User: The target is a YbaB/EbfC DNA-binding family protein from Actinoplanes.

Target sequence: MASEPLLEPGMALERIAAWQEDLGRLATRTRAMSDRLGALRITASDPQRLVELTIDTQGALTDIRFGPGATRHGADTLARAVLATLGDARRQAADRTRRIILESIGPDSAAAREMLSRTAERLGETGVPR

Starting minibinder sequence: ESYPSIEKKVPKKELLKKVKDLVKKSSAKSAKIVKKAGKKLLRWVNKVFDPDGPPDGIEDKLDDV

All effects on binding are estimated from computed structures, and none has been tested experimentally.

Binder P4, in helix 1, has no consistent target contact. How would you describe the impact of P4L on binding?

Advisor: Negligible, according to the prediction. The leucine only grazes target S34, and contacts gained by binder E1, Y3 and V10 bring no clear benefit. The starting design remains the template, the best design so far, on which each variant is built.

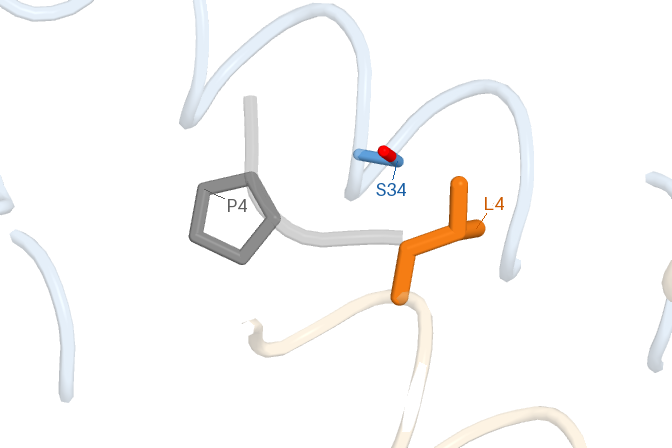
P4L near target S34, with the old binder laid onto the new pose, the old side chain gray, the new one orange and the target blue. Here and below, any dashes link polar atoms that lie close in one sampled model; the description keeps to bonds found in a majority of the models.

User: Binder E1 lies near the like-charged target D56, I6 touches target T30, L22 sits against target A12, R15, I16 and W19, and S30 meets target P9. Say whether E1K+I6M+L22Q+S30R raises binding.

Advisor: It doesn't; predicted binding falls. M6 keeps target T30, but Q22 loses target R15 and I16, and R30 only brushes target P9. Putting a polar amide into a largely hydrophobic patch is a plausible cost, though the four mutations cannot be separated.

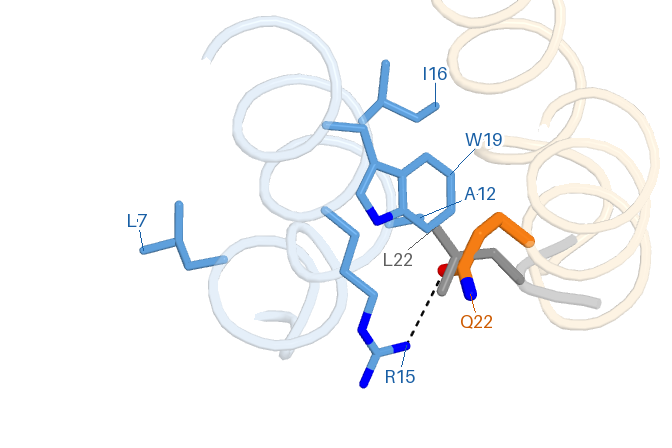
L22Q among target A12, R15, I16 and W19.

User: E1M alone removes the binder's negative charge near target D56. How should this variant rank against the template?

Advisor: Level with it in predicted binding. The methionine makes only glancing contact with target Q58. Repulsion at this end of the chain apparently costs little.

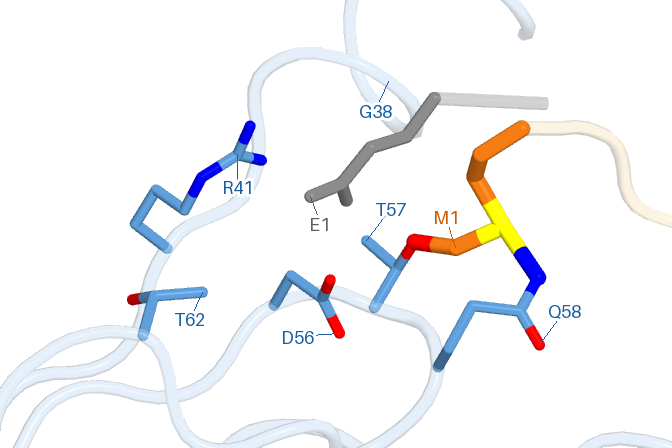
E1M with target R41, D56, T57 and Q58.

User: Binder W44, in helix 2, rests on target Q20, L23 and G24. Predict the outcome of W44Y on complex formation.

Advisor: It is predicted to be essentially unaffected. Tyrosine keeps target Q20 and G24 but loses L23, while binder V48 picks up target A27. A smaller aromatic ring seems sufficient here.

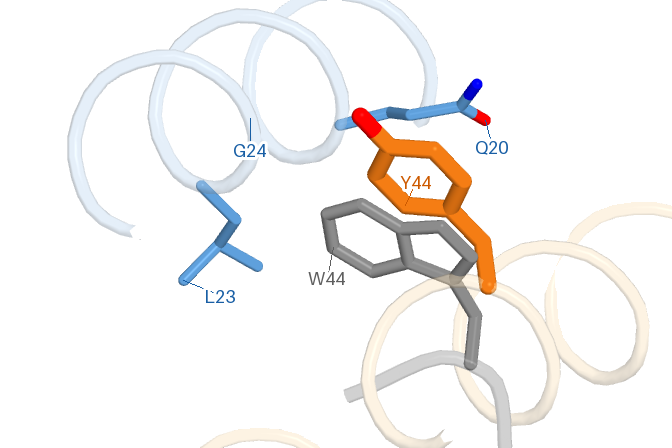
W44Y beside target Q20, L23 and G24.

User: Binder S2 has no stable contact, L22 fills the patch around target I16 and W19, loop residue S26 skims target L6, L7 and A12, and V34 touches target A12. Could S2P+L22F+S26E+V34F give a tighter hold?

Advisor: No, a far looser hold is predicted, and the binder cannot be placed reliably. Two phenylalanines directed toward target A12 may overcrowd that area, but any of the mutations could contribute.

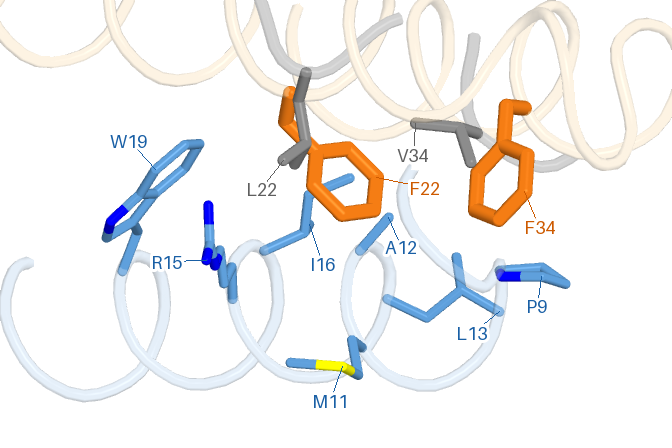
L22F and V34F laid onto the template's pose, near target A12, L13, I16 and W19.

User: Binder K17 has no regular partner, S26 skims target L6, L7 and A12, G38 grazes target I16, and W44 covers target Q20, L23 and G24. Is K17E+S26L+G38A+W44F predicted to be the better binder?

Advisor: No, it is predicted to be comparable. Binder L26 settles against target L7 and A12, A38 still only grazes target I16, and F44 loses target L23, as tyrosine does. Other helix 2 contacts shift too, so small gains and losses may cancel.

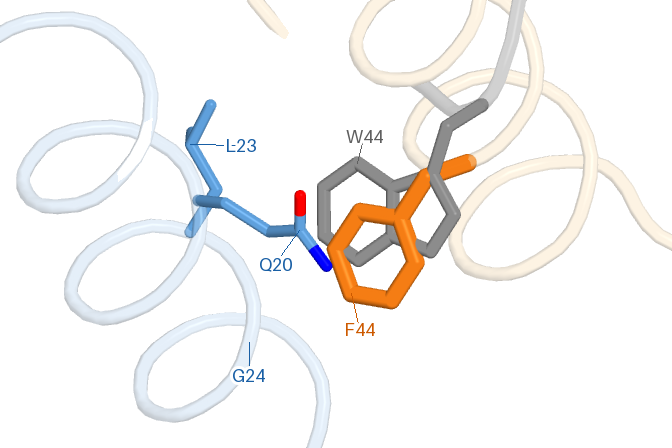
W44F beside target Q20, L23 and G24.

User: In binder helix 1, I6 touches target T30, K18 and L22 share target W19, and K25 makes a backbone hydrogen bond to target L7 while lying near the positive target R15. How would you describe the impact of I6S+K18M+L22Q+K25W?

Advisor: Strongly negative in the prediction, with no dependable bound arrangement. Serine and glutamine replace two hydrophobic contact residues, which may explain it. Both variants containing L22Q fare worse, although neither isolates it.

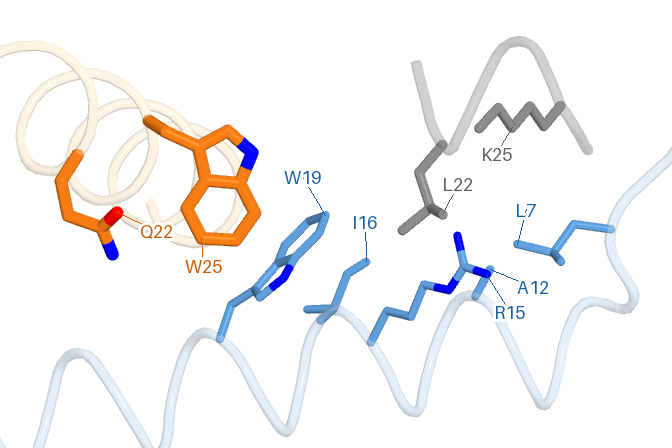
L22Q and K25W laid onto the template's pose, near target L7, R15, I16 and W19.

User: Binder G38, in helix 2, lies just within reach of target I16. Say whether G38F raises binding.

Advisor: It doesn't; it lowers predicted binding sharply and leaves no credible pose. Helix 2 probably passes too close to the target here to admit a ring, even though alanine is tolerated in an earlier combination.

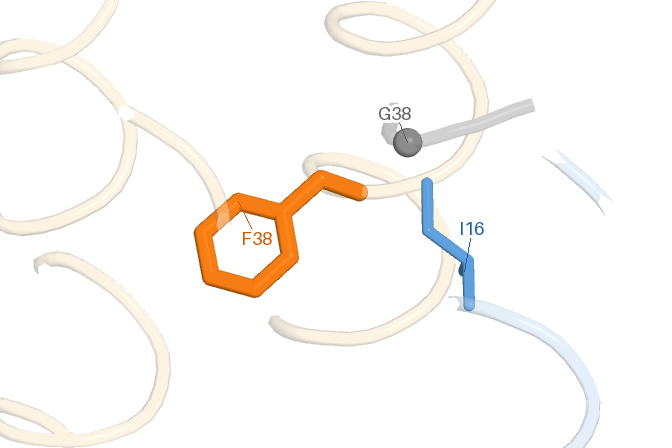
G38F next to target I16.

User: E1Q puts a neutral amide in place of the binder's acid near target D56. Where should it rank?

Advisor: Level with the template, by prediction. Q1 finds no lasting partner, though binder P4 gains contact with target R118. As with methionine, removing this charge seems to offer nothing.

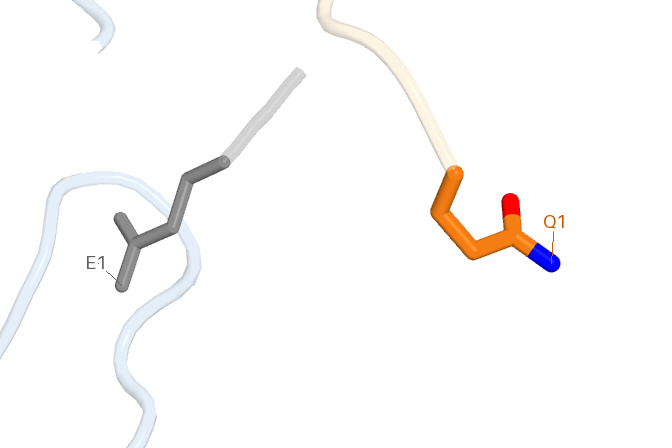
E1Q, with the old binder laid onto the new pose.

User: Binder E7, in helix 1, has no consistent contact with the target. Predict the outcome of E7M on complex formation.

Advisor: Complex formation is predicted to be favoured. M7 nestles among target L26, T30, A111 and M115. A flexible nonpolar chain likely suits this mostly hydrophobic pocket, where burying a glutamate's charge would be costly. Nearby, binder Y3 gains target T97, V10 gains target A110, and E1 forms a backbone hydrogen bond to target R122, while binder V34 and L41 lose some packing. This variant becomes the template.

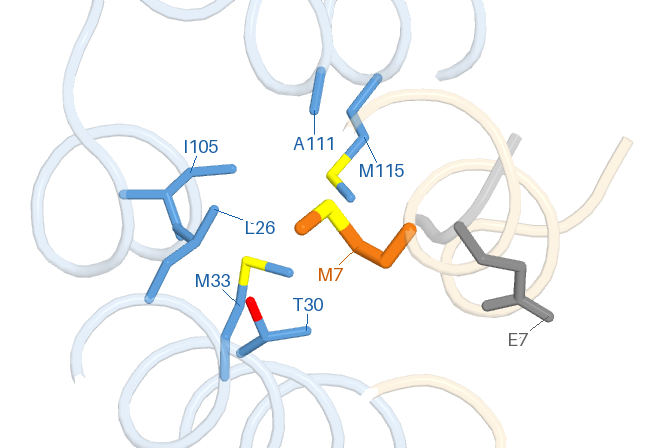
E7M among target L26, T30, A111 and M115.

User: Binder Y3 lies against target L37, T97 and M115 and hydrogen-bonds to target T119 and R122. Binder E14 grazes target A110, while S27 and S30 both hydrogen-bond to the backbone of target L7. Could Y3V+E14R+S27T+S30V tighten the hold?

Advisor: No, the modelled hold is far looser, and the binder's placement becomes uncertain. Valine lacks both tyrosine's reach and serine's hydroxyl, so two separate anchors may be weakened at once. No single mutation can be blamed.

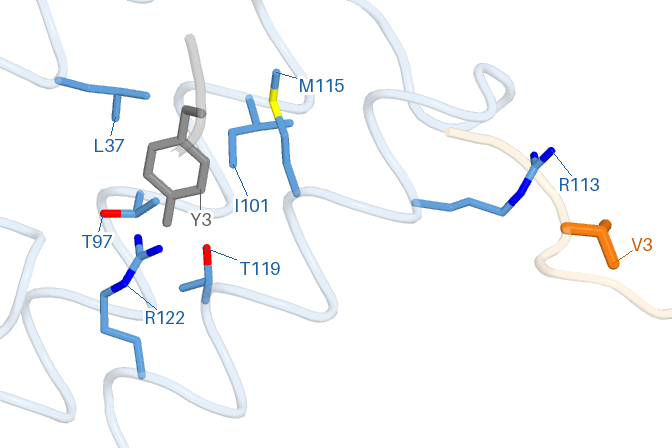
Y3V laid onto the template's pose, near target L37, M115, T119 and R122.

User: Binder P4 still lacks a stable contact now that M7 is present. Is P4L predicted to be the better binder on this template?

Advisor: No, it is again predicted to be comparable. L4 now rests properly on target S34, but covering one small polar residue probably adds little. The template keeps its proline.

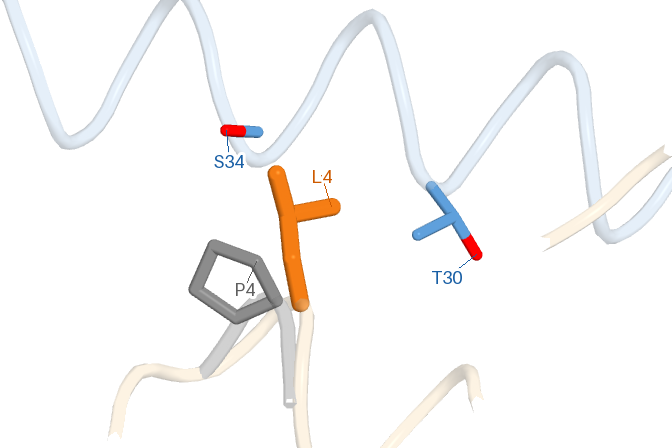
P4L near target T30 and S34.

User: Binder L15 touches target L23, S30 engages target L7 and P9, G38 grazes target I16, and L41 lies on target I16 and Q20. How would you describe the impact of L15K+S30R+G38N+L41F?

Advisor: The expected impact is severely negative, with no trustworthy pose to inspect. Lysine brings charge to a hydrophobic contact, and the other three mutations enlarge the face of helix 2 that meets the target. Crowding would fit the G38F result, but remains an inference.

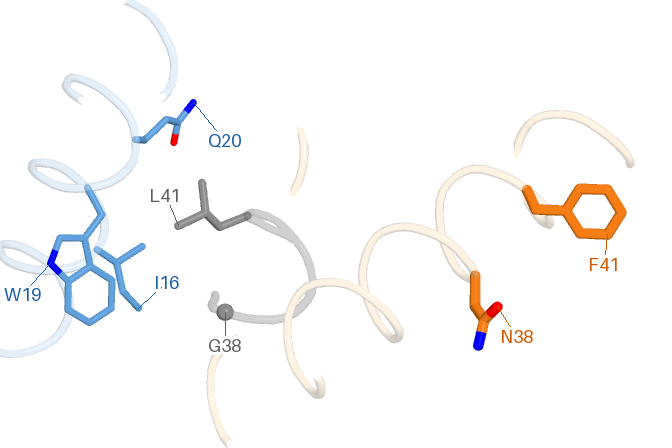
L41F and G38N laid onto the template's pose, near target I16, W19 and Q20.

User: Binder S27, in the loop between the helices, touches target L6 and shares a backbone hydrogen bond with target L7. Say whether S27N raises binding.

Advisor: It doesn't; computed binding drops. N27 still touches target L6, but the bond to target L7 disappears. Since that bond joins backbone atoms, the larger side chain may act by shifting the loop. Farther away, binder E1 and Y3 each lose a hydrogen bond, while K9, V34 and L41 gain packing.

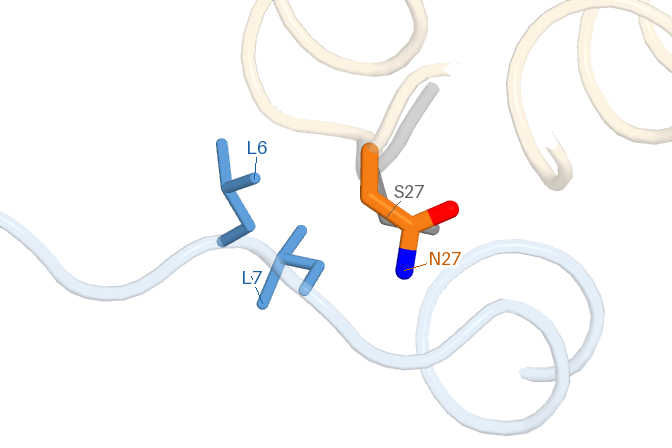
S27N near target L6 and L7, with the old binder laid onto the new pose.

User: S27M offers a hydrophobic side chain where that serine meets target L6 and L7. How should it rank against the template?

Advisor: Far below it in predicted binding, and no well-defined complex emerges. Neighbouring leucines do not guarantee room for a long nonpolar chain. Together with S27N, this suggests that the loop needs a small residue here.

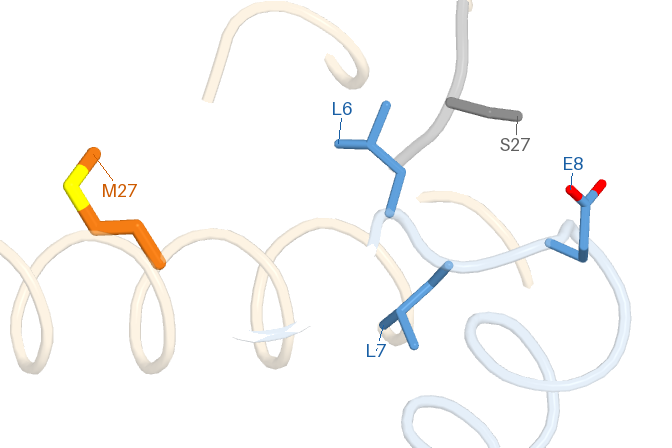
S27M laid onto the template's pose, near target L6, L7 and E8.

User: Binder M7 occupies the pocket by target L26 and M115, K18 leans on target W19, and S27 and S30 bond to target L7. Predict the outcome of M7L+K18D+S27N+S30A on complex formation.

Advisor: It is predicted to be strongly disfavoured, with the pose left unresolved. S27N is unfavourable by itself, alanine removes the hydroxyl at binder position 30, and aspartate offers less hydrocarbon to lay against tryptophan than lysine does. With so many possible causes, the effect of M7L is unknown.

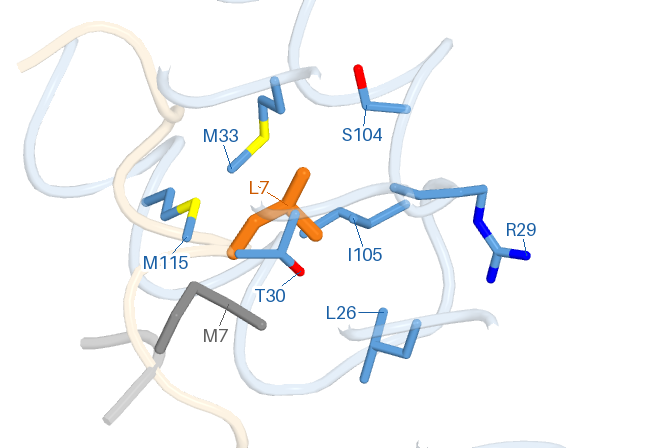
M7L laid onto the template's pose, near target L26, T30, I105 and M115.

User: Along binder helix 1, P4 has no regular contact, V10 touches target A110 and A111, P11 skims target L23 and L26, and V19 meets target W19. Could P4L+V10I+P11A+V19I give a tighter hold?

Advisor: Yes, a tighter hold is predicted. L4 lies on target T30 and R31, I10 extends to target E114, A11 brushes target L23, and I19 keeps target W19. Binder E1 trades its bond to target R122 for a salt bridge with target R118. Binder Y3 gains target M33 and S34 while giving up target T97 and T119.

Replacing two prolines may let helix 1 seat differently, with the isoleucines adding nonpolar surface. P4L alone makes no clear difference, so the credit belongs to the combination, which becomes the template.

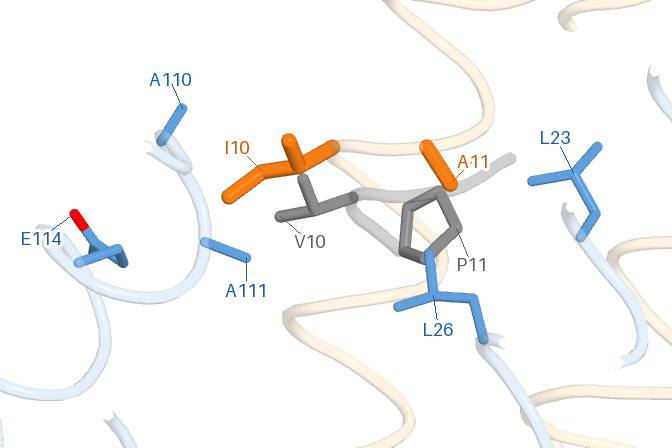
V10I and P11A with target L23, L26, A110, A111 and E114.

User: Binder M7 now contacts target L26, T30, I105, A111 and M115. Is M7I predicted to be the better binder?

Advisor: No, it is predicted to be worse. Isoleucine keeps the other partners but misses target I105, and binder I6 loses target E114 and M115. Hydrophobicity alone seems insufficient: methionine's long, unbranched chain probably reaches where a shorter, branched one cannot.

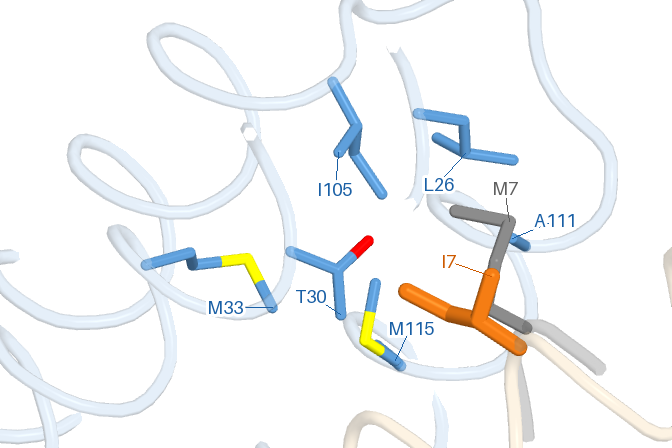
M7I among target L26, T30, I105 and M115.

User: Binder Y3 touches target M33, S34, L37 and M115 and hydrogen-bonds to target R122. M7 reaches target I105, K18 leans on target W19, and K25 bonds to the backbone of target L7. How would you describe the impact of Y3M+M7V+K18W+K25S?

Advisor: Negative, by prediction. M3 loses target S34 and the bond to R122, V7 falls short of target I105, and S25 loses its backbone bond. W18 spreads over target R15, I16 and W19, but binder L22 and L15 lose packing, so the tryptophan may partly displace existing contacts. The individual costs cannot be separated.

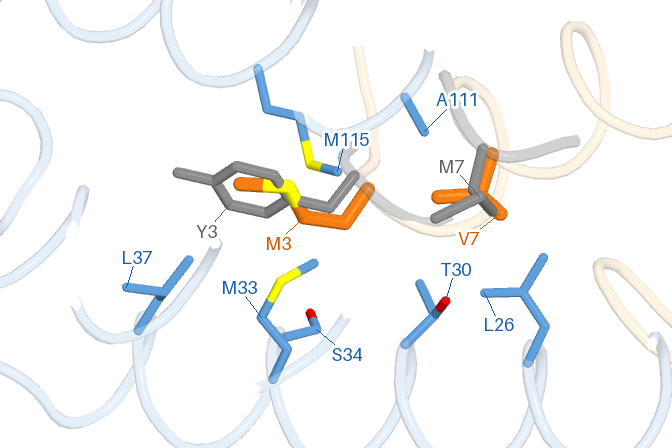
Y3M and M7V with target L26, T30, M33, L37 and M115.

User: Which design comes out best overall?

Advisor: The one carrying P4L+E7M+V10I+P11A+V19I. It is predicted to bind far better than the starting design, and its interface is modelled with confidence.

Its sequence: ESYLSIMKKIAKKELLKKIKDLVKKSSAKSAKIVKKAGKKLLRWVNKVFDPDGPPDGIEDKLDDV

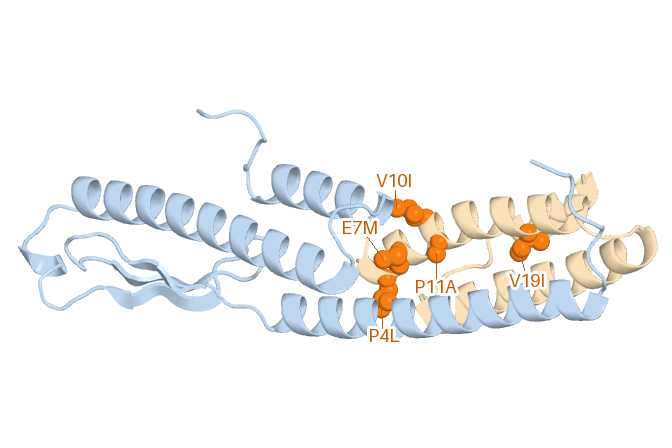
The whole final complex, with the target pale blue, the binder pale orange and the side chains that differ from the start as orange spheres.

User: What does this target want from a binder?

Advisor: The predictions most clearly favour a long, flexible hydrophobic side chain at binder position 7, where methionine fills the pocket of target L26, T30, I105, A111 and M115. Nearby, the best design keeps Y3, whose ring supplies packing and whose hydroxyl can bond to target R122. Binder L4, I10, A11 and I19 are favoured as a group.

Farther along, hydrophobic binder L15 and L22 cover the area around target W19. Binder K25, S27 and S30 hold the stretch from target L6 to P9 through close packing and hydrogen bonds to its backbone, with serine preferred at 27. Tryptophan, tyrosine and phenylalanine all appear acceptable at binder position 44, and neutralising binder E1 brings no predicted gain in the starting design.

The predictions argue against larger residues at binder position 27, a bulky ring at 38, and a shorter, branched chain at 7. Less certainly, because the evidence comes from combinations, they also discourage replacing binder Y3 or S30 and putting polar residues at binder positions 15 and 22.